Student: The target is an HTH merR-type domain-containing protein from Peptoniphilus, possibly just one domain of it, and the binder is a nanobody.

Target sequence: MKTLFTREELAARWGYNKSSIQRLEEEGVIHRVKGLVGCKYSLREIEEIENLGRSDFEEVNFIKYQKLENEKDYWKNEYLKLRNAISQSANDLVKVLAEGGLVNEN

Starting nanobody: QVQLAESGGGLVQPGGSLRLSCSASGGPDIFLRMGWYRQAPGKQRELVASIRMLGEPYTNYADSVKGRFTISRDNVEKRVYLEMNNLKPEDTAVYYCNALSPRRNYWGQGTQVTVSS

Predicted structure:
């Protein structure tokens, strides 16, 4: 199963030109997959966008709300991971300083 | 700028048929779903029919029009059609084309459909 699409492949899938896809990316509607060479888009995100079209316009705000809630939860978890990593690094530094006599532990 | 153009409205007798057409032109946007809403004088706008433009052509119809109206699409030309059969006086309204994009909705100026003997 194909899980990554080039800009050209996505344009062909949706019946638009590449410039339309580029503009959607610039507007933050779709995102290229990070860490890959070239402009690749995930099938997961493509299908999420297509699924917005399952609902009529009056229901789109509900779908956007659910998407925003999921993104909020994702970034909250990434923040907690980063904060924990910083705290661990700070604790390790304190231990190194204490071992070298830089921190007065008495 | 995206513009939606409706055509095919008019006056018809009860039991008659009309075919509405909507085409999108103008600036670069993509459409997730297109369809038709209607508004009679003094009433709220209501969904008539809509069709998914990307992926499988999932359709949605108001209960009052099921079995009488059929929506179809031309995904290449970004057009939608509403075949309206067995029209009734209560179908009298201004019919608006709607196109849903990821960031906004687009509306046509509307076309009048009048069903009267």

Where is the site?

Tutor: It spans mostly helical stretches of the target, from Arg13 to Val29 and from Ile49 to Phe62. Numbering is sequential along each chain, not an antibody scheme. All structures and binding outcomes here are computed predictions, not measurements.

Student: One mutant changes the nanobody's phenylalanine 31 to lysine in CDR1 and proline 102 to leucine in CDR3. Phe31 hydrogen-bonds through its backbone to target Tyr16, and Pro102 rests on Val29. What happens?

Tutor: Predicted binding is improved, and this becomes the baseline, the design that further substitutions build on. Both contacts persist, and binder Leu54 gains target Glu50. Leucine may suit the nonpolar Val29 better, but neither substitution can be credited alone.

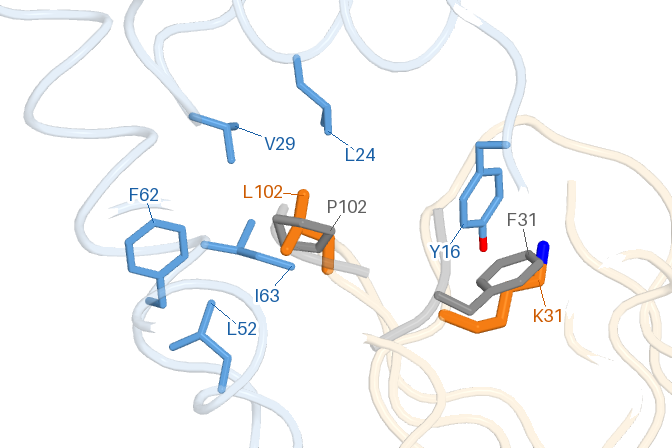
Phenylalanine 31 to lysine and proline 102 to leucine near target Tyr16 and Val29, with old side chains gray, new ones orange and target residues blue. In every panel, a dashed line is a polar contact in that particular model; the discussion ignores those that don't recur across predictions.

Student: What about leucine 32 to lysine? This CDR1 leucine lies against target Leu52 and Val60.

Tutor: It is predicted to be very damaging, so Leu32 stays. No reliable pose emerges, probably because a charge is costly between hydrophobic side chains.

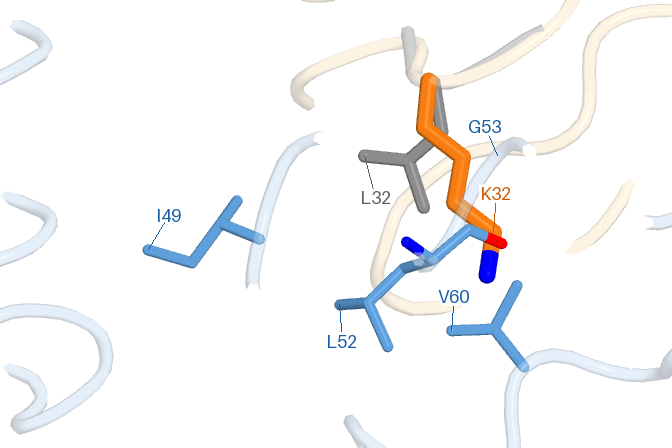
Leucine 32 to lysine, overlaid on the baseline pose, near target Leu52 and Val60.

Student: And leucine 54 to phenylalanine with leucine 102 to methionine? Leu54, in CDR2, touches target Trp14 and Glu50, while Leu102 meets Val29.

Tutor: The modelled interaction gets much weaker, and both leucines remain. The nanobody has no convincing placement. A ring may crowd Trp14, though methionine could also be responsible.

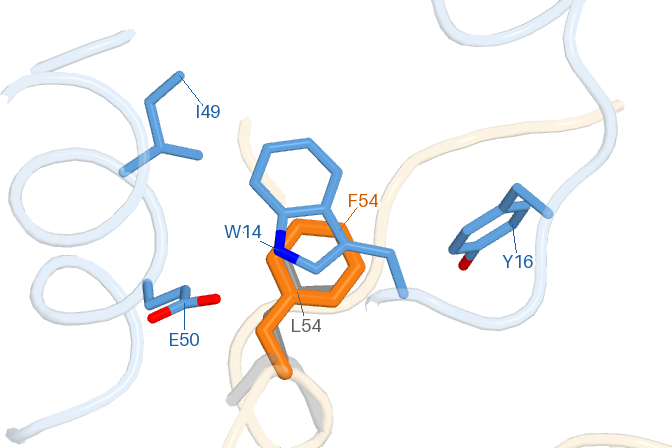
Leucine 54 to phenylalanine, overlaid on the baseline pose, near target Trp14 and Glu50.

Student: In CDR2, Ser50 hydrogen-bonds to target Asp56 and Gly55 grazes Glu50. How about serine 50 to phenylalanine with glycine 55 to phenylalanine?

Tutor: That is predicted to impair binding severely and is dropped. The pose becomes uncertain, perhaps because two bulky rings don't fit where the residues were small.

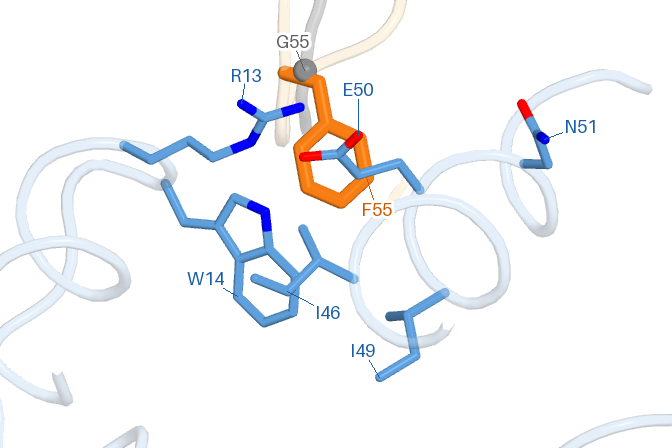
Glycine 55 to phenylalanine, overlaid on the baseline pose, near target Arg13, Trp14 and Glu50.

Student: Consider leucine 32 to alanine with arginine 52 to lysine. Leu32 covers target Leu52 and Val60; Arg52, in CDR2, hydrogen-bonds to Asn51 and leans on Gly53.

Tutor: Predicted binding is reduced, so the baseline stands. Lys52 bonds to the target's Glu50 backbone and touches Gly53 and Arg54, and binder Leu102 gains Leu24 and Ile49. But Ala32 only brushes Gly53, and the lost hydrophobic contact may outweigh those gains.

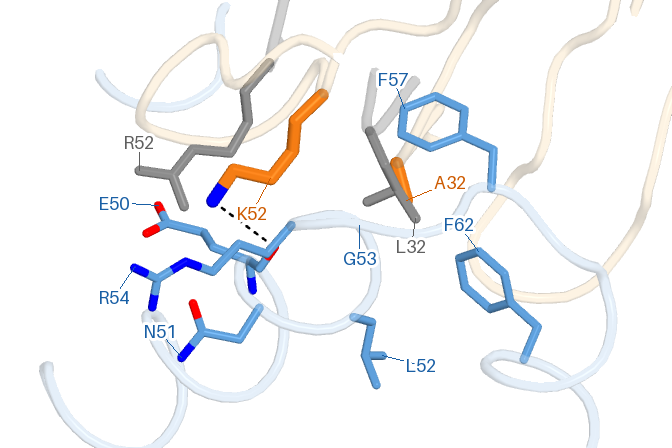
Leucine 32 to alanine and arginine 52 to lysine near target Glu50, Leu52, Gly53 and Arg54.

Student: What of glycine 55 to isoleucine with serine 101 to glycine? Gly55 just reaches target Glu50, and Ser101, in CDR3, just reaches Val60.

Tutor: The pair is predicted to be very harmful and is discarded. No dependable pose forms. Position 55 may need glycine's small size or backbone freedom, although Gly101 could also loosen CDR3.

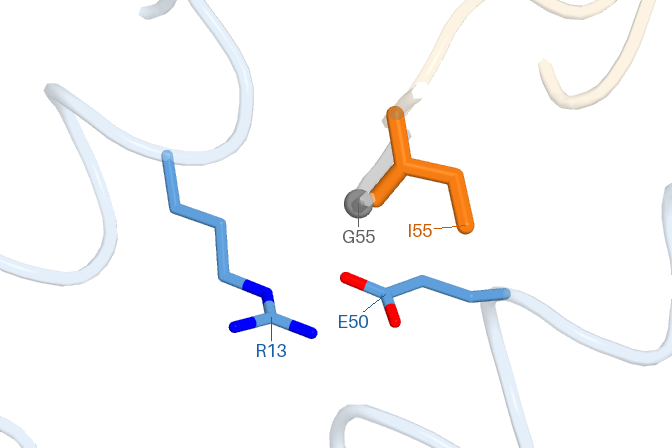
Glycine 55 to isoleucine near target Arg13 and Glu50.

Student: And proline 28 to phenylalanine? This CDR1 proline sits against target Arg23.

Tutor: The modelled interaction gets stronger, giving a new baseline. Phe28 keeps Arg23 and adds Ser20 and Leu24. The larger ring probably covers more of that helix, including the nonpolar part of the arginine.

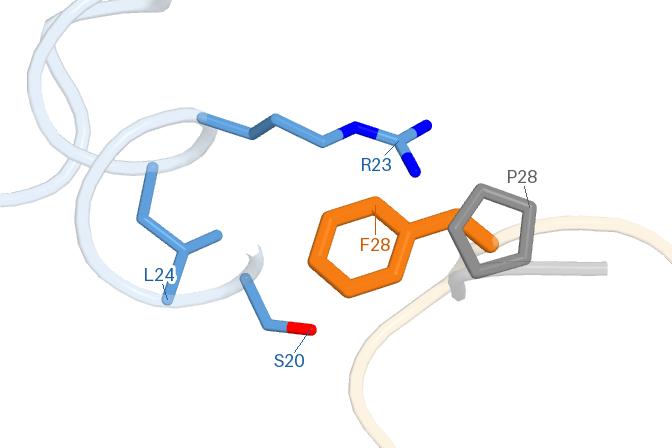
Proline 28 to phenylalanine near target Ser20, Arg23 and Leu24.

Student: How does isoleucine 30 to leucine with arginine 52 to isoleucine fare? Ile30, in CDR1, contacts target Tyr16 and Leu24, and Arg52 still meets Asn51 and Gly53.

Tutor: Together they are predicted to improve binding, and both join the baseline. Leu30 also reaches target Trp14, Ile52 lies on Gly53 and Arg54, and binder Phe28 and Tyr58 pick up Tyr16 and Arg54 respectively. Binder Arg33, Leu47 and Ser50 lose target Asp56. Better nonpolar packing may compensate, but each substitution's share is unknown.

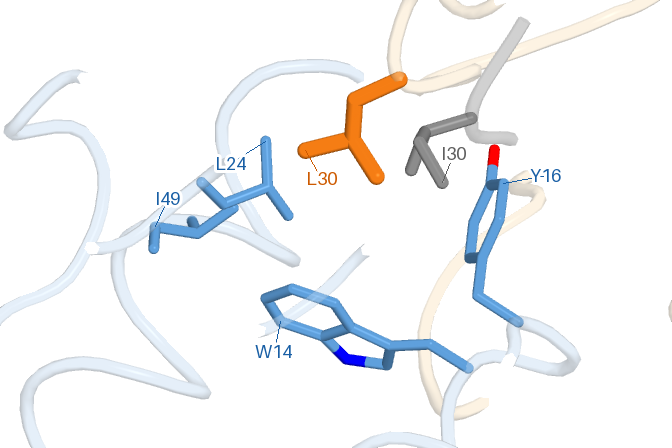
Isoleucine 30 to leucine near target Trp14, Tyr16 and Leu24.

Student: Take tyrosine 58 to aspartate with serine 101 to lysine. Tyr58, in CDR2, rests on target Arg54; Ser101 now has no stable partner.

Tutor: This mutant is predicted to impair binding and is set aside. Asp58 forms a salt bridge with Arg54, Lys101 finds no partner, and the nanobody shifts. An attractive charge pair evidently doesn't guarantee an overall gain.

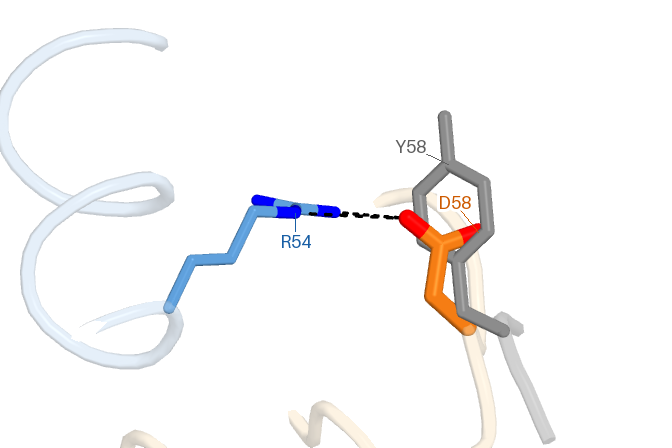
Tyrosine 58 to aspartate near target Arg54.

Student: What about asparagine 105 to phenylalanine, at a CDR3 position with no lasting target contact in the baseline?

Tutor: Predicted binding is reduced, so Asn105 stays. The new ring does meet target Phe62, and the contacts don't explain the loss.

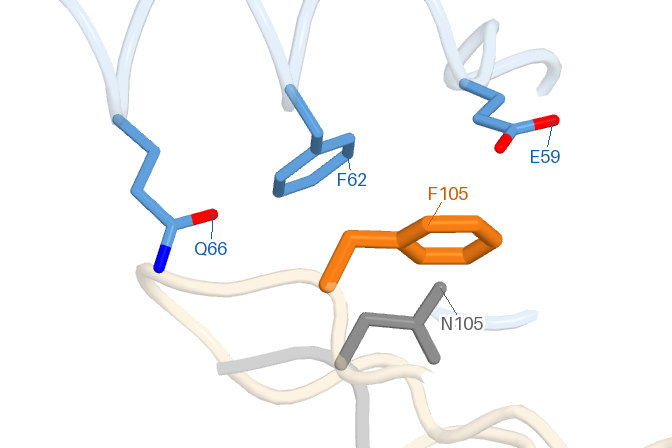
Asparagine 105 to phenylalanine near target Glu59, Phe62 and Gln66.

Student: And methionine 53 to isoleucine with leucine 102 to tyrosine? Met53, in CDR2, holds no regular contact, while Leu102 now touches target Val29 and Phe62.

Tutor: The modelled interaction gets far weaker, and neither is kept. Ile53 has no partner either, and Tyr102 only skims Val29 and Phe62. The pose moves, breaking binder Tyr58's contact with Arg54 and binder Asn75's hydrogen bond to the Trp14 backbone. Tyrosine may be too large here, though Ile53 could contribute.

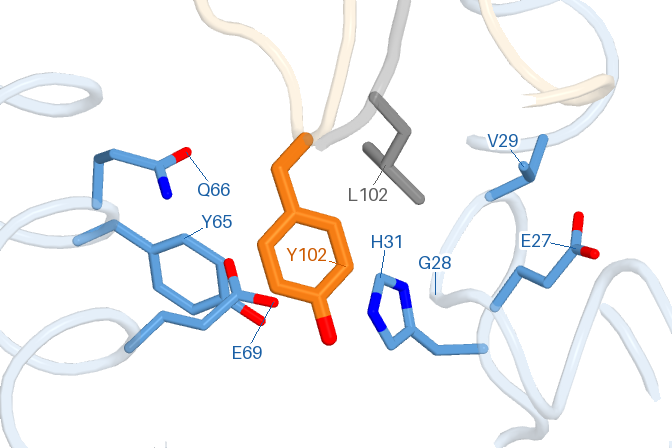
Leucine 102 to tyrosine near target Glu27, Val29 and Tyr65.

Student: Suppose we combine arginine 33 to glycine with arginine 104 to asparagine. Arg33, in CDR1, lies on target Gly53 and hydrogen-bonds to its backbone; Arg104, in CDR3, has no consistent partner.

Tutor: That is predicted to be highly damaging, so both arginines remain. No credible pose appears. Losing the hold on Gly53 is the likelier cause, but it isn't isolated.

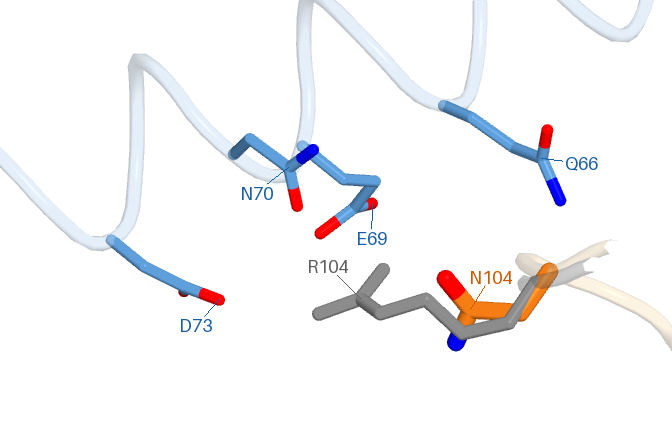
Arginine 104 to asparagine, overlaid on the baseline pose, near target Gln66, Glu69 and Asp73.

Student: What does tyrosine 58 to glycine do, given that the ring rests on target Arg54?

Tutor: Predicted binding is essentially unchanged, and the baseline keeps Tyr58. Gly58 makes no steady contact, while binder Glu56 gains a backbone hydrogen bond to Arg54. The ring seems dispensable, so its removal alone probably doesn't explain the aspartate mutant.

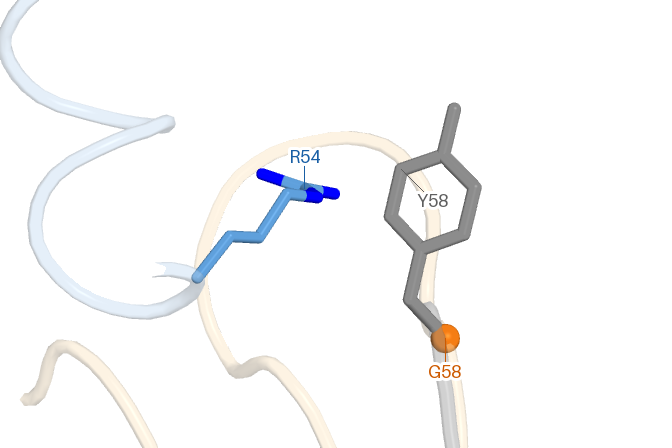
Tyrosine 58 to glycine near target Arg54.

Student: How about methionine 53 to phenylalanine with leucine 102 to isoleucine? Met53 lacks a partner, and Leu102 spans target Val29 and Phe62.

Tutor: They are predicted to be harmful and aren't carried forward. Phe53 stays unengaged. Ile102 touches Phe62 and makes a backbone-to-backbone hydrogen bond with it, and binder Asn105 bonds to the target's Glu58 backbone. Val29 is lost, however, so leucine's shape may matter.

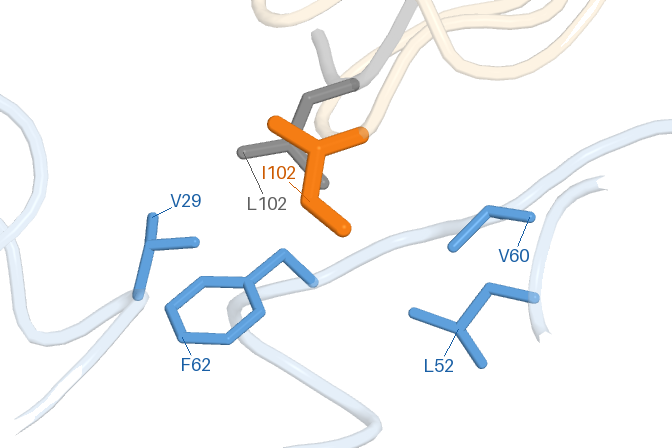
Leucine 102 to isoleucine near target Val29 and Phe62.

Student: And leucine 30 to aspartate with leucine 102 to glutamate? Leu30 nestles against target Trp14, Tyr16 and Leu24, and Leu102 against Val29 and Phe62.

Tutor: Predicted binding is sharply reduced, so the leucines stay. There is no trustworthy pose, plausibly because both hydrophobic patches now face carboxylates, which are costly to remove from water.

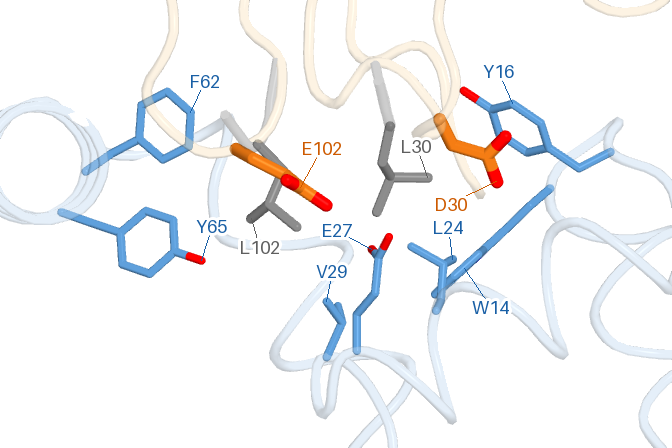
Leucine 30 to aspartate and leucine 102 to glutamate, overlaid on the baseline pose, near target Trp14, Tyr16, Leu24, Val29 and Phe62.

Student: What about isoleucine 52 to aspartate with serine 101 to phenylalanine? Ile52 touches target Gly53 and Arg54, and Ser101 has no settled contact.

Tutor: These are predicted to impair binding greatly and are dropped. No clear pose results. Aspartate may pack poorly and repel the target's Glu50, or Phe101 may distort CDR3.

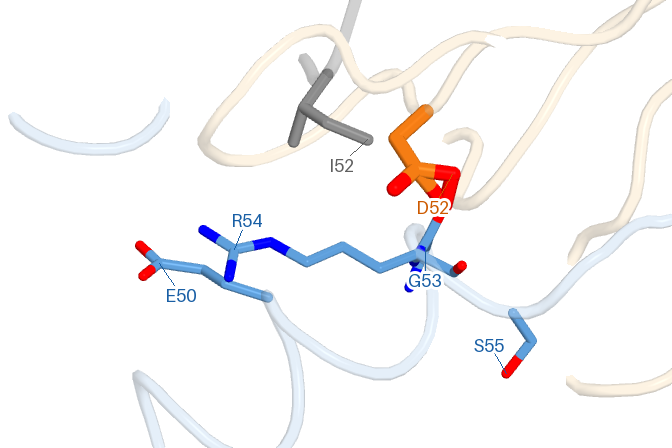
Isoleucine 52 to aspartate near target Glu50, Gly53 and Arg54.

Student: And arginine 33 to tyrosine with arginine 103 to aspartate? Arg33 bonds to the target's Gly53 backbone, and Arg103, in CDR3, forms a salt bridge with Glu27.

Tutor: The modelled interaction gets much weaker, leaving the baseline in place. The pose shifts: Tyr33 touches Gly53 without the hydrogen bond, and Asp103 turns to target Lys64 and Lys67. Those new partners apparently can't replace the original ones.

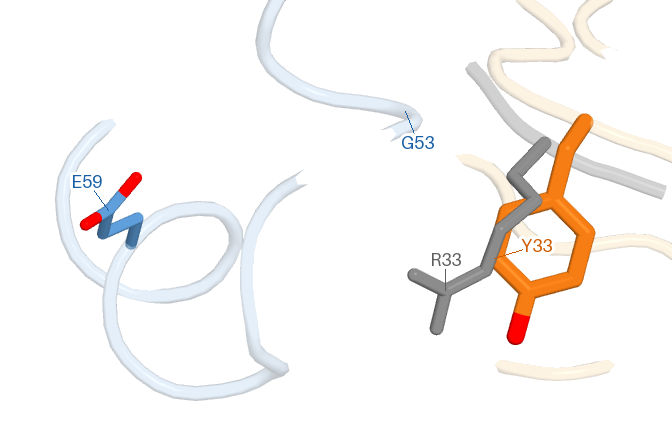
Arginine 33 to tyrosine near target Gly53 and Glu59.

Student: Which design comes out best?

Tutor: The one carrying Phe28, Leu30, Lys31, Ile52 and Leu102. Its predicted binding is greatly improved over the start, though the modelled interface is only moderately confident.

Final nanobody: QVQLAESGGGLVQPGGSLRLSCSASGGFDLKLRMGWYRQAPGKQRELVASIIMLGEPYTNYADSVKGRFTISRDNVEKRVYLEMNNLKPEDTAVYYCNALSLRRNYWGQGTQVTVSS

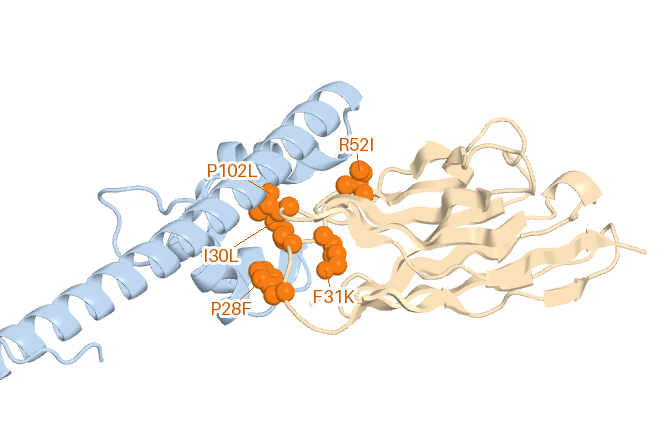
The final complex, with the target pale blue, the nanobody pale orange and side chains that differ from the start as orange spheres.

Student: So what does this target want from a binder?

Tutor: The predictions favor well-fitted hydrophobic side chains. Binder Phe28 and Leu30 cover the target surface formed by Trp14, Tyr16, Ser20, Arg23 and Leu24. Leu32 meets target Leu52, Ile52 meets Gly53 and Arg54, Leu54 meets Trp14 and Glu50, and Leu102 spans Val29 and Phe62.

Around these, they favor keeping Arg33 for the target's Gly53 backbone and Arg103 for Glu27. Binder Lys31 bonds to Tyr16 through its backbone, and framework Asn75 and Lys78 bond to the Trp14 backbone. Tyr58 appears optional.

They disfavor charge at binder position 32 and phenylalanine at 105. Less certainly, since those substitutions come in pairs, they disfavor acids at 30, 52 and 102, bulk at 50, 54 and 55, and replacing Leu102 even with similar residues. An extra contact alone doesn't ensure better predicted binding.